The target is a type III secretion system effector protein from Enterobacterales.

Target sequence: MKDAYESVRKTKHGKEMIDKLESSNHTYIFREPRKGMEHTCYDPTEFIFYIEKDSDHTSCQSQGKDKACKMTPTPLSVVIAHEMGHAMGEKDDDPGHMNNVKKYENPVRKEMGIPDRMKY

Starting nanobody, numbered sequentially along the chain: QVQLVQSGGGLVQAGGSLRLSCAASVRTFSSWSMGWYRQAPGKQRELVADISSGGSTNYADSGKGRFTISRDNAKNTVYLQMNRLKPEDTAVYYCHALYLGDIIIIAWGQGTQVTVSS

Predicted structure:
Amino acid sequence: MKDAYESVRKTKHGKEMIDKLESSNHTYIFREPRKGMEHTCYDPTEFIFYIEKDSDHTSCQSQGKDKACKMTPTPLSVVIAHEMGHAMGEKDDDPGHMNNVKKYENPVRKEMGIPDRMKY
Amino acid sequence: QVQLVQSGGGLVQAGGSLRLSCAASVRTFSSWSMGWYRQAPGKQRELVADISSGGSTNYADSGKGRFTISRDNAKNTVYLQMNRLKPEDTAVYYCHALYLGDIIIIAWGQGTQVTVSS
């Protein structure tokens, strides 16, 4: 968890999200999901980021212009960045569910040299 | 559960001194990074000073040479010694705690008012 969090902090966009968390009045926790809760999510009522460290997270990653995206393992740092986007106000409730990806996840991917995520 | 309880604020004349304290209800306090932020009316919250788990300190330019951050791991407490206070130092001061390990915790104290009169 620590190394992935620090990788996000080293990016400009990741640092901006982290600075907002660290300037708020809330206690934020990043942890493994509780037993019986078996997925990565953000709880906005308790301010808890549930991150599945050992899950096979995948996303459809760009292969360049005119190529279909490829389902590719998602680094834990990118998973964390996506969930922090929920704390910034993107709830994945838009059509196609790409607002969080475009606004918060893909900018971090770019800085890490990871191709853009093309689909939710 | 993390609680950060602050004390030591108040009203002081310019040129005076204050010591802020923040007691943390945490296990293994020595593994936490601690800090002080402040927020004046109509301004964004800004870093004043921080201290790593290893004792390394960092200071914002606004208080450099006048403010000293320290920690007492036996008392689970971080301190901010503020000397030669100026009216510009008037703000609410917030204790900050960061744990980076198997879990990550970012926590804040309740804030304490510091008012420096001319």

All structures and binding outcomes here are computed predictions, not measurements.

The first round makes four swaps in the binder's CDR3 loop: L to I at position 98, L to D at 100, D to N at 102 and I to L at 105. Predicted binding drops sharply. In the parent sequence, L100 rests against target K2 and Y5, and I105 against target I29. The variant has no reliable docking arrangement, so its contacts are unknown, but a charged aspartate may replace leucine poorly beside an aromatic ring.

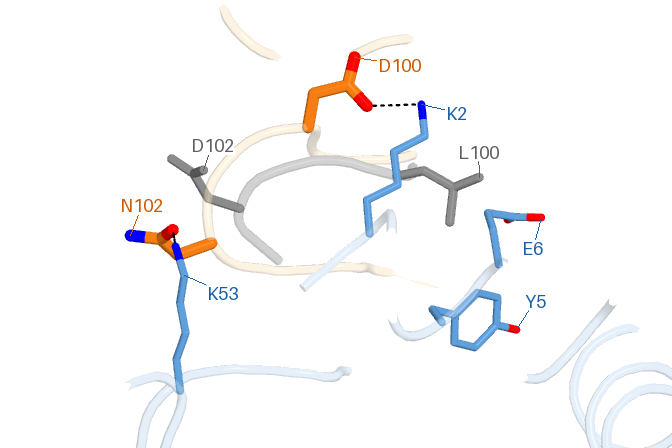
D to N at 102 and L to D at 100 near target K2, Y5, E6 and K53, with old side chains gray, new ones orange and target residues blue. Dashes in these pictures mark polar contacts in a single prediction; the text counts only contacts that most of the models share.

Under H to R at position 96, L to K at 98, I to Y at 104 and I to M at 106, predicted affinity moves far downward. The parent's I104 and I106 form backbone hydrogen bonds with target F30 and Y28, the pattern of paired strands. Their side chains also touch the target, I104 at M1, Y5 and F30, and I106 at E22 and Y28. Replacing both may upset this pairing, and the variant cannot be placed with confidence.

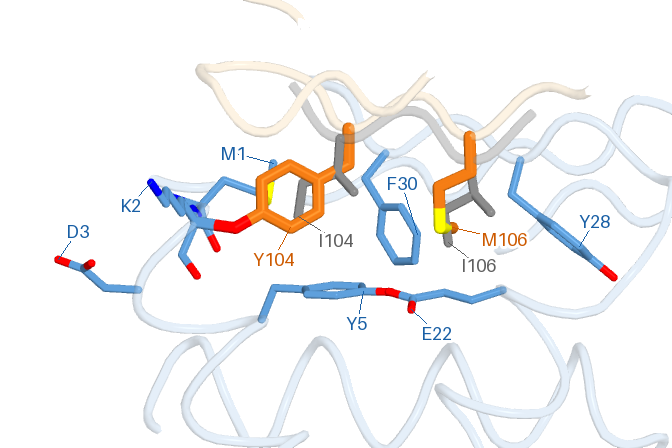
I to Y at 104 and I to M at 106 near target M1, Y5, E22, Y28 and F30.

Next come D to F at position 102, I to L at 104, I to F at 105 and I to M at 106, which greatly impair modelled binding. No dependable complex emerges, although every new side chain is hydrophobic. Isoleucine branches at its beta carbon, which favors an extended strand, and losing three in a row may matter.

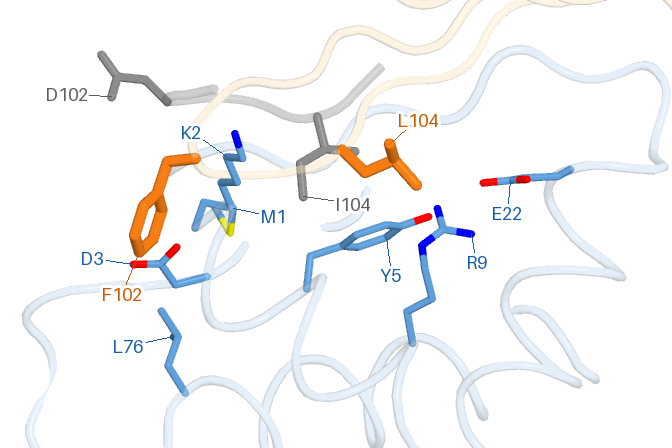
D to F at 102 and I to L at 104, overlaid on the parent's pose, near target M1, K2 and Y5.

The variant with L to A at position 100, I to L at 103, I to T at 104 and I to W at 106 is predicted to be a much weaker binder. Alanine and threonine offer less nonpolar surface to target Y5, while tryptophan needs much more room beside target Y28. With the fit unresolved, no single swap can be blamed.

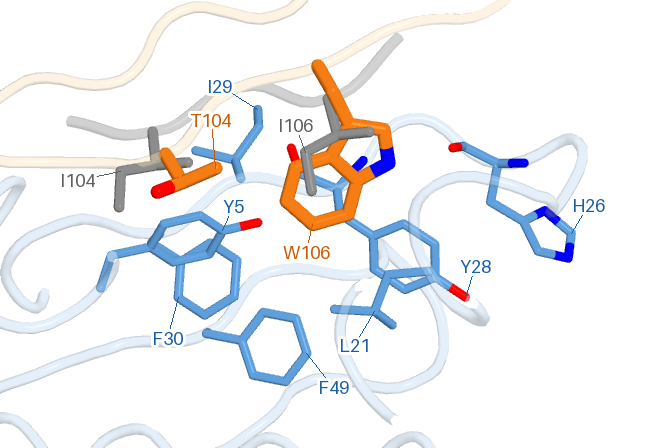
I to W at 106 and I to T at 104, overlaid on the parent's pose, near target Y5, L21, Y28 and F30.

Introducing I to N at position 103 raises predicted binding. Both side chains lie against target R31, and a polar amide plausibly suits that charged neighbor better. Elsewhere, binder H96 gains a hydrogen bond to the backbone of target E22, L98 settles against E22, and I106 reaches target L21, suggesting that the loop seats more closely. This variant becomes the parent sequence.

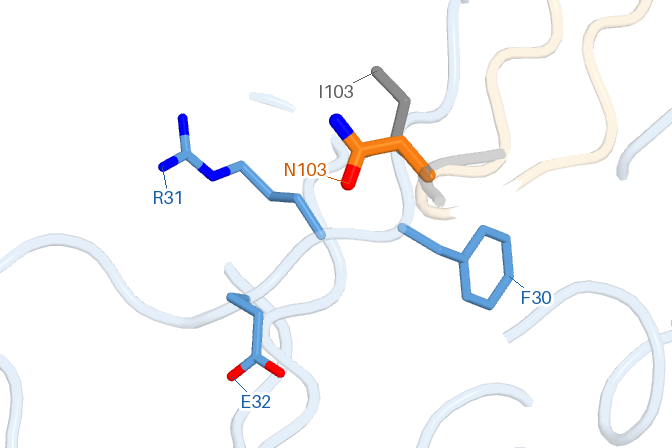
I to N at 103 beside target F30, R31 and E32.

With L to M at position 98, D to V at 102, I to V at 104 and I to S at 105 installed, the binder is predicted to be far inferior. The parent's L98 leans on target E22, while I105 only grazes target Y28 and I29. Serine is a weaker strand former than isoleucine and could loosen the pairing, but there is no trustworthy structure to check.

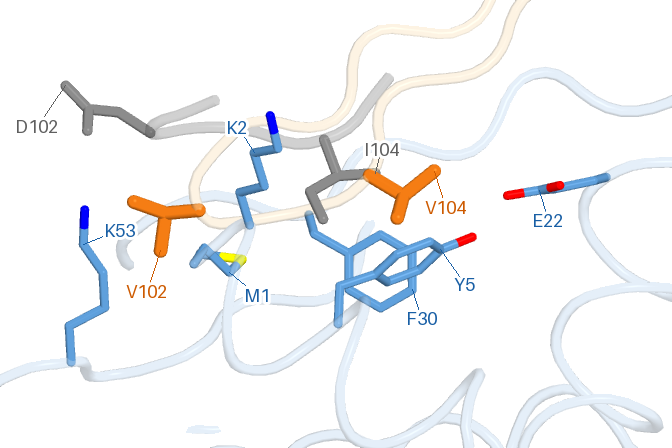
I to V at 104 and D to V at 102, overlaid on the parent's pose, near target M1, Y5, F30 and K53.

For G to D at position 101, D to Y at 102, I to F at 106 and A to Y at 107, the computed change in binding is a large decrease. The parent's G101 makes a backbone hydrogen bond with target K2, and A107 just brushes target T27. Losing glycine's flexibility or adding so much bulk could explain why the variant finds no convincing fit.

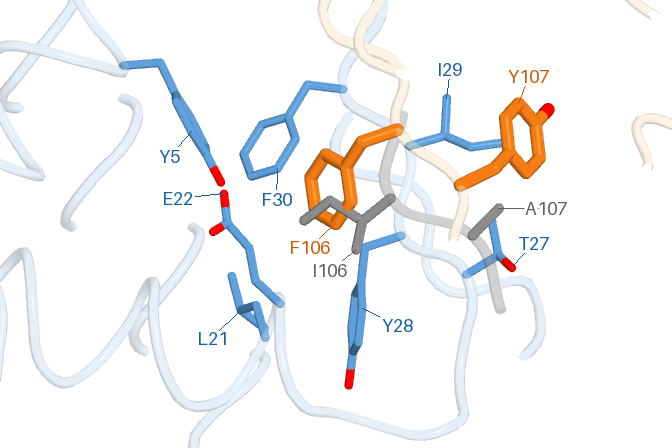
I to F at 106 and A to Y at 107 near target Y5, L21, T27, Y28 and F30.

Under L to N at position 98, G to N at 101, N to I at 103 and I to Y at 104, expected affinity falls steeply. This round undoes the helpful swap beside target R31, replaces the glycine at target K2 and again puts a large ring at 104. The placement is too uncertain to separate these effects.

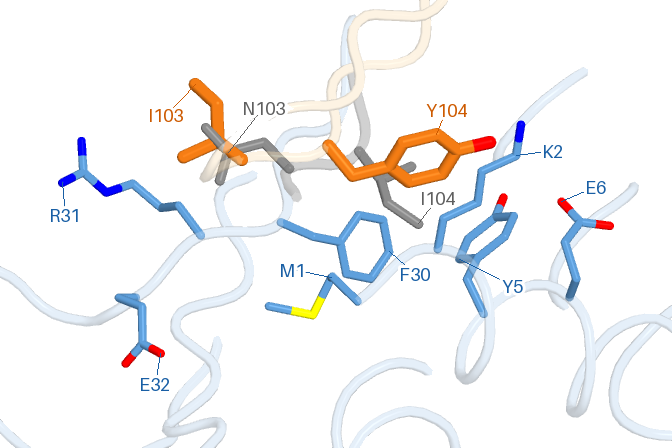
I to Y at 104 and N to I at 103 near target M1, Y5, F30 and R31.

A lone swap, G to R at position 101, impairs predicted binding. The backbone hydrogen bond to target K2 survives, but arginine brings a positive charge close to that lysine, and repulsion is a likely cost. Farther away, the binder's framework residue R45 loses its hydrogen bond to the backbone of target S24 and its packing against target N25.

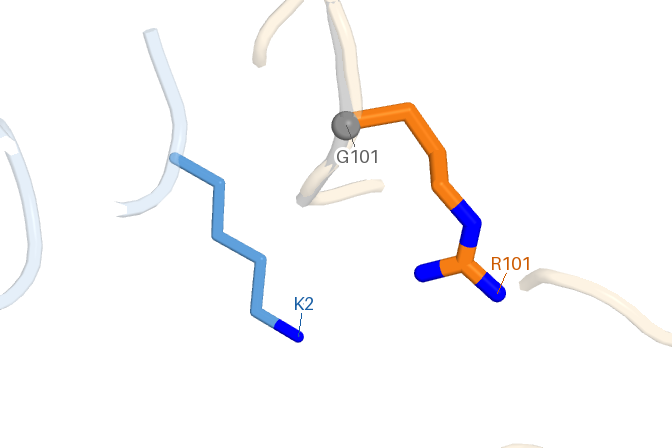
G to R at 101 beside target K2.

The variant with I to V at position 106 is modelled as a far weaker binder. The parent's isoleucine fits among target L21, E22 and Y28. Valine keeps the beta branch and is only one carbon smaller, yet no credible complex forms. Since this swap stands alone, it suggests that the site needs a side chain with enough reach.

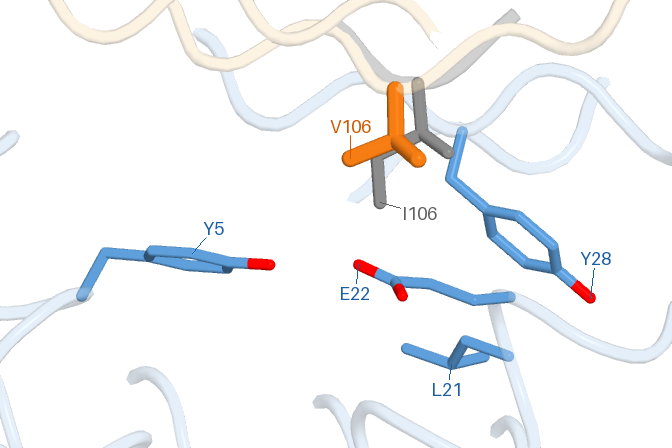
I to V at 106 near target Y5, L21, E22 and Y28.

Introducing I to V at position 104, I to T at 105, I to F at 106 and A to T at 107 raises predicted binding greatly. V104 keeps the contacts with target M1, Y5 and F30. F106 retains target L21, E22 and Y28 and extends to Y5 and F30, apparently filling a largely aromatic hollow. Both keep their backbone hydrogen bonds. T105 lies against target I29, and T107 touches and hydrogen-bonds to target T27, which alanine scarcely reached. Threonine suits such positions because it is both polar and beta-branched.

Binder H96 now packs against target E22 and bonds to its side chain instead of its backbone, and L100 adds target E6, although R45 loses its S24 bond and N25 packing. The credit belongs to the set, especially as F106 and V104 each appeared in earlier losing combinations. All four swaps enter the parent sequence.

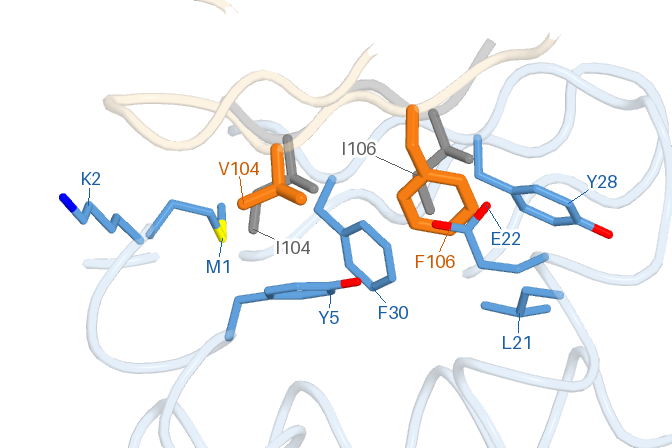
I to F at 106 and I to V at 104 among target M1, Y5, L21, E22, Y28 and F30.

With G to P at position 101 installed, the binder proves far inferior in the prediction, and its position on the target is uncertain. Proline restricts the backbone and lacks an amide hydrogen, so it may be incompatible with the way glycine meets target K2.

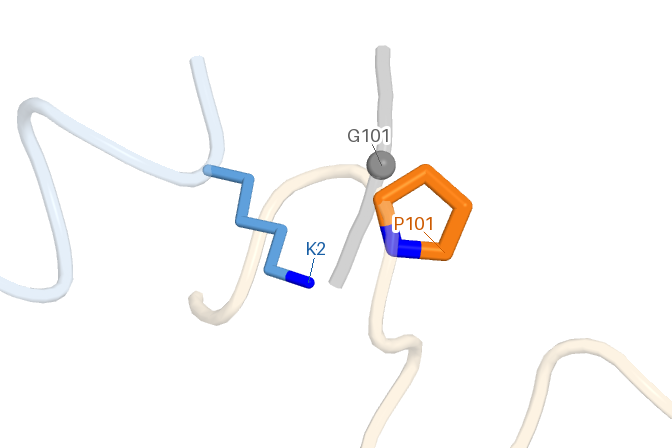
G to P at 101, overlaid on the parent's pose, beside target K2.

For N to K at position 58, L to F at 100, V to I at 104 and T to I at 105, computed binding shows a large decrease. Position 58, in CDR2, makes no lasting target contact either way, and the other three keep their partners. However, binder H96 loses its hold on target E22 and G101 its bond to target K2, while framework W108 gains packing on target S23 and S24. The larger side chains may shift the loop, though the contacts do not identify a culprit.

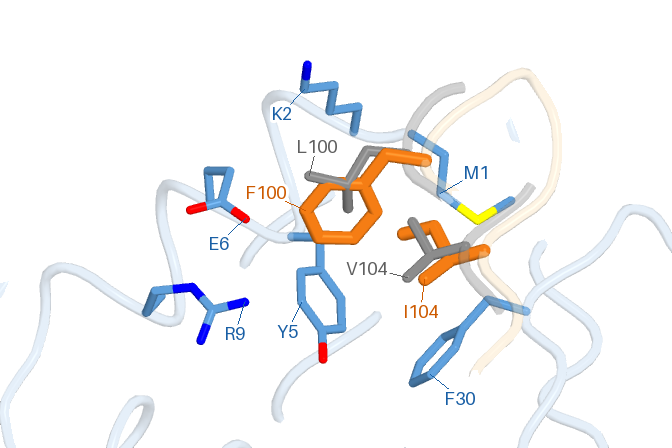
V to I at 104 and L to F at 100 near target M1, K2, Y5, E6 and F30.

Under H to Y at position 96, predicted affinity moves sharply downward. Histidine both touches and hydrogen-bonds to target E22. Tyrosine can also donate a hydrogen bond, but from a longer side chain that may not fit here, and no reliable arrangement is found.

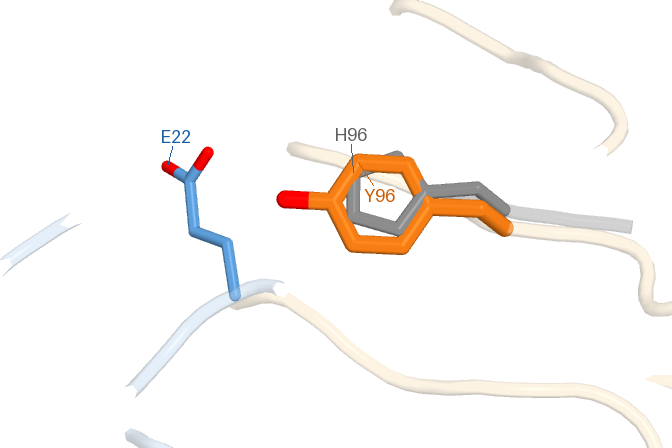
H to Y at 96 beside target E22.

Swapping L to K at position 100 severely impairs modelled binding, leaving the complex ill-defined. Leucine covers target K2, Y5 and E6. Lysine might have paired with E6, but it also brings a like charge toward K2 and gives up a compact nonpolar surface against Y5.

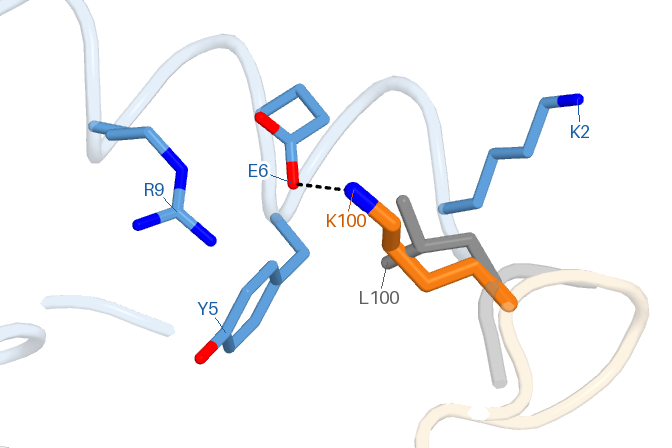
L to K at 100 near target K2, Y5, E6 and R9.

The variant with H to N at position 96 is expected to be a much weaker binder, with no secure placement. Asparagine can hydrogen-bond but is shorter than histidine and has no ring. Taken with the tyrosine result, this suggests that target E22 needs a partner of a particular size and geometry.

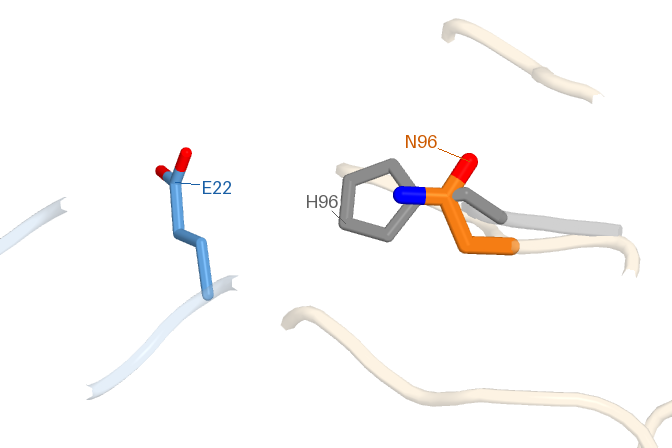
H to N at 96 beside target E22.

Introducing G to H at position 101, N to M at 103, F to P at 106 and T to V at 107 lowers predicted binding drastically. The variant cannot be docked convincingly. Proline removes the ring at 106 and the backbone amide hydrogen used in strand pairing, while valine lacks the hydroxyl that suits target T27. The other two swaps may contribute as well.

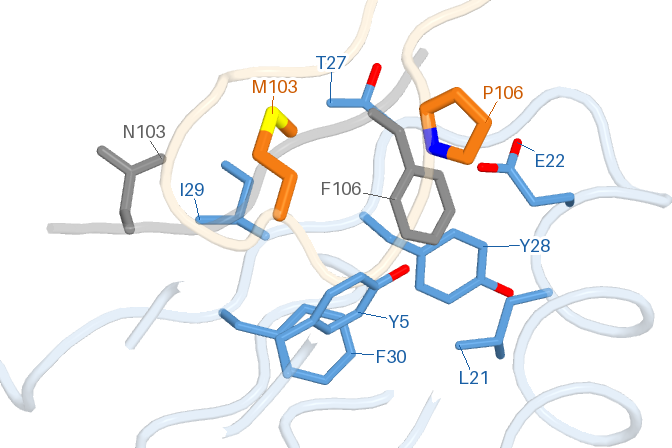
F to P at 106 and N to M at 103, overlaid on the parent's pose, near target Y5, L21, Y28 and F30.

The best design comes from the eleventh round and carries N103, V104, T105, F106 and T107. It has a confidently modelled interface and is predicted to bind far better than the starting nanobody.

Final sequence: QVQLVQSGGGLVQAGGSLRLSCAASVRTFSSWSMGWYRQAPGKQRELVADISSGGSTNYADSGKGRFTISRDNAKNTVYLQMNRLKPEDTAVYYCHALYLGDNVTFTWGQGTQVTVSS

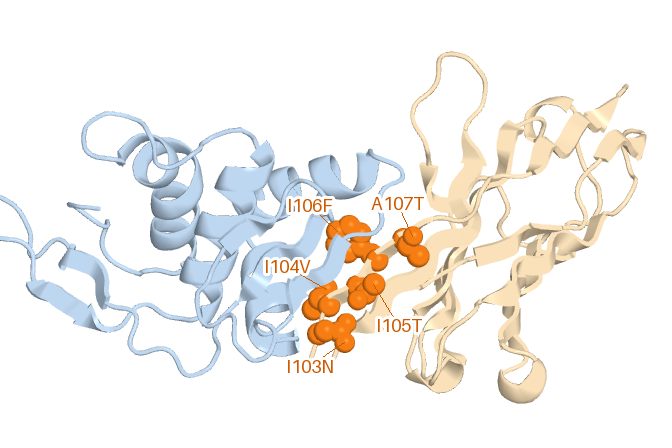
The whole final complex, with the target pale blue, the binder pale orange and side chains that differ from the start as orange spheres.

The predictions favor a CDR3 that pairs as a strand with target Y28 and F30 through the backbone of binder positions 106 and 104. On one face, they favor a compact valine at 104 and a phenylalanine at 106 that spans target Y5, L21, E22, Y28 and F30. On the other, they favor small polar residues: N103 by target R31, T105 by I29 and T107 by T27. Of these, only the gain from N103 is shown in isolation.

Around that strand, the predictions favor histidine at 96 for target E22, leucine at 100 against target Y5, and glycine at 101 by target K2. Framework R45 and W108 add hydrogen bonds to the target around E22 to N25. The changes to avoid are shrinking 106 to valine, putting positive charge at 100 or 101, placing proline at 101, and exchanging H96 for tyrosine or asparagine.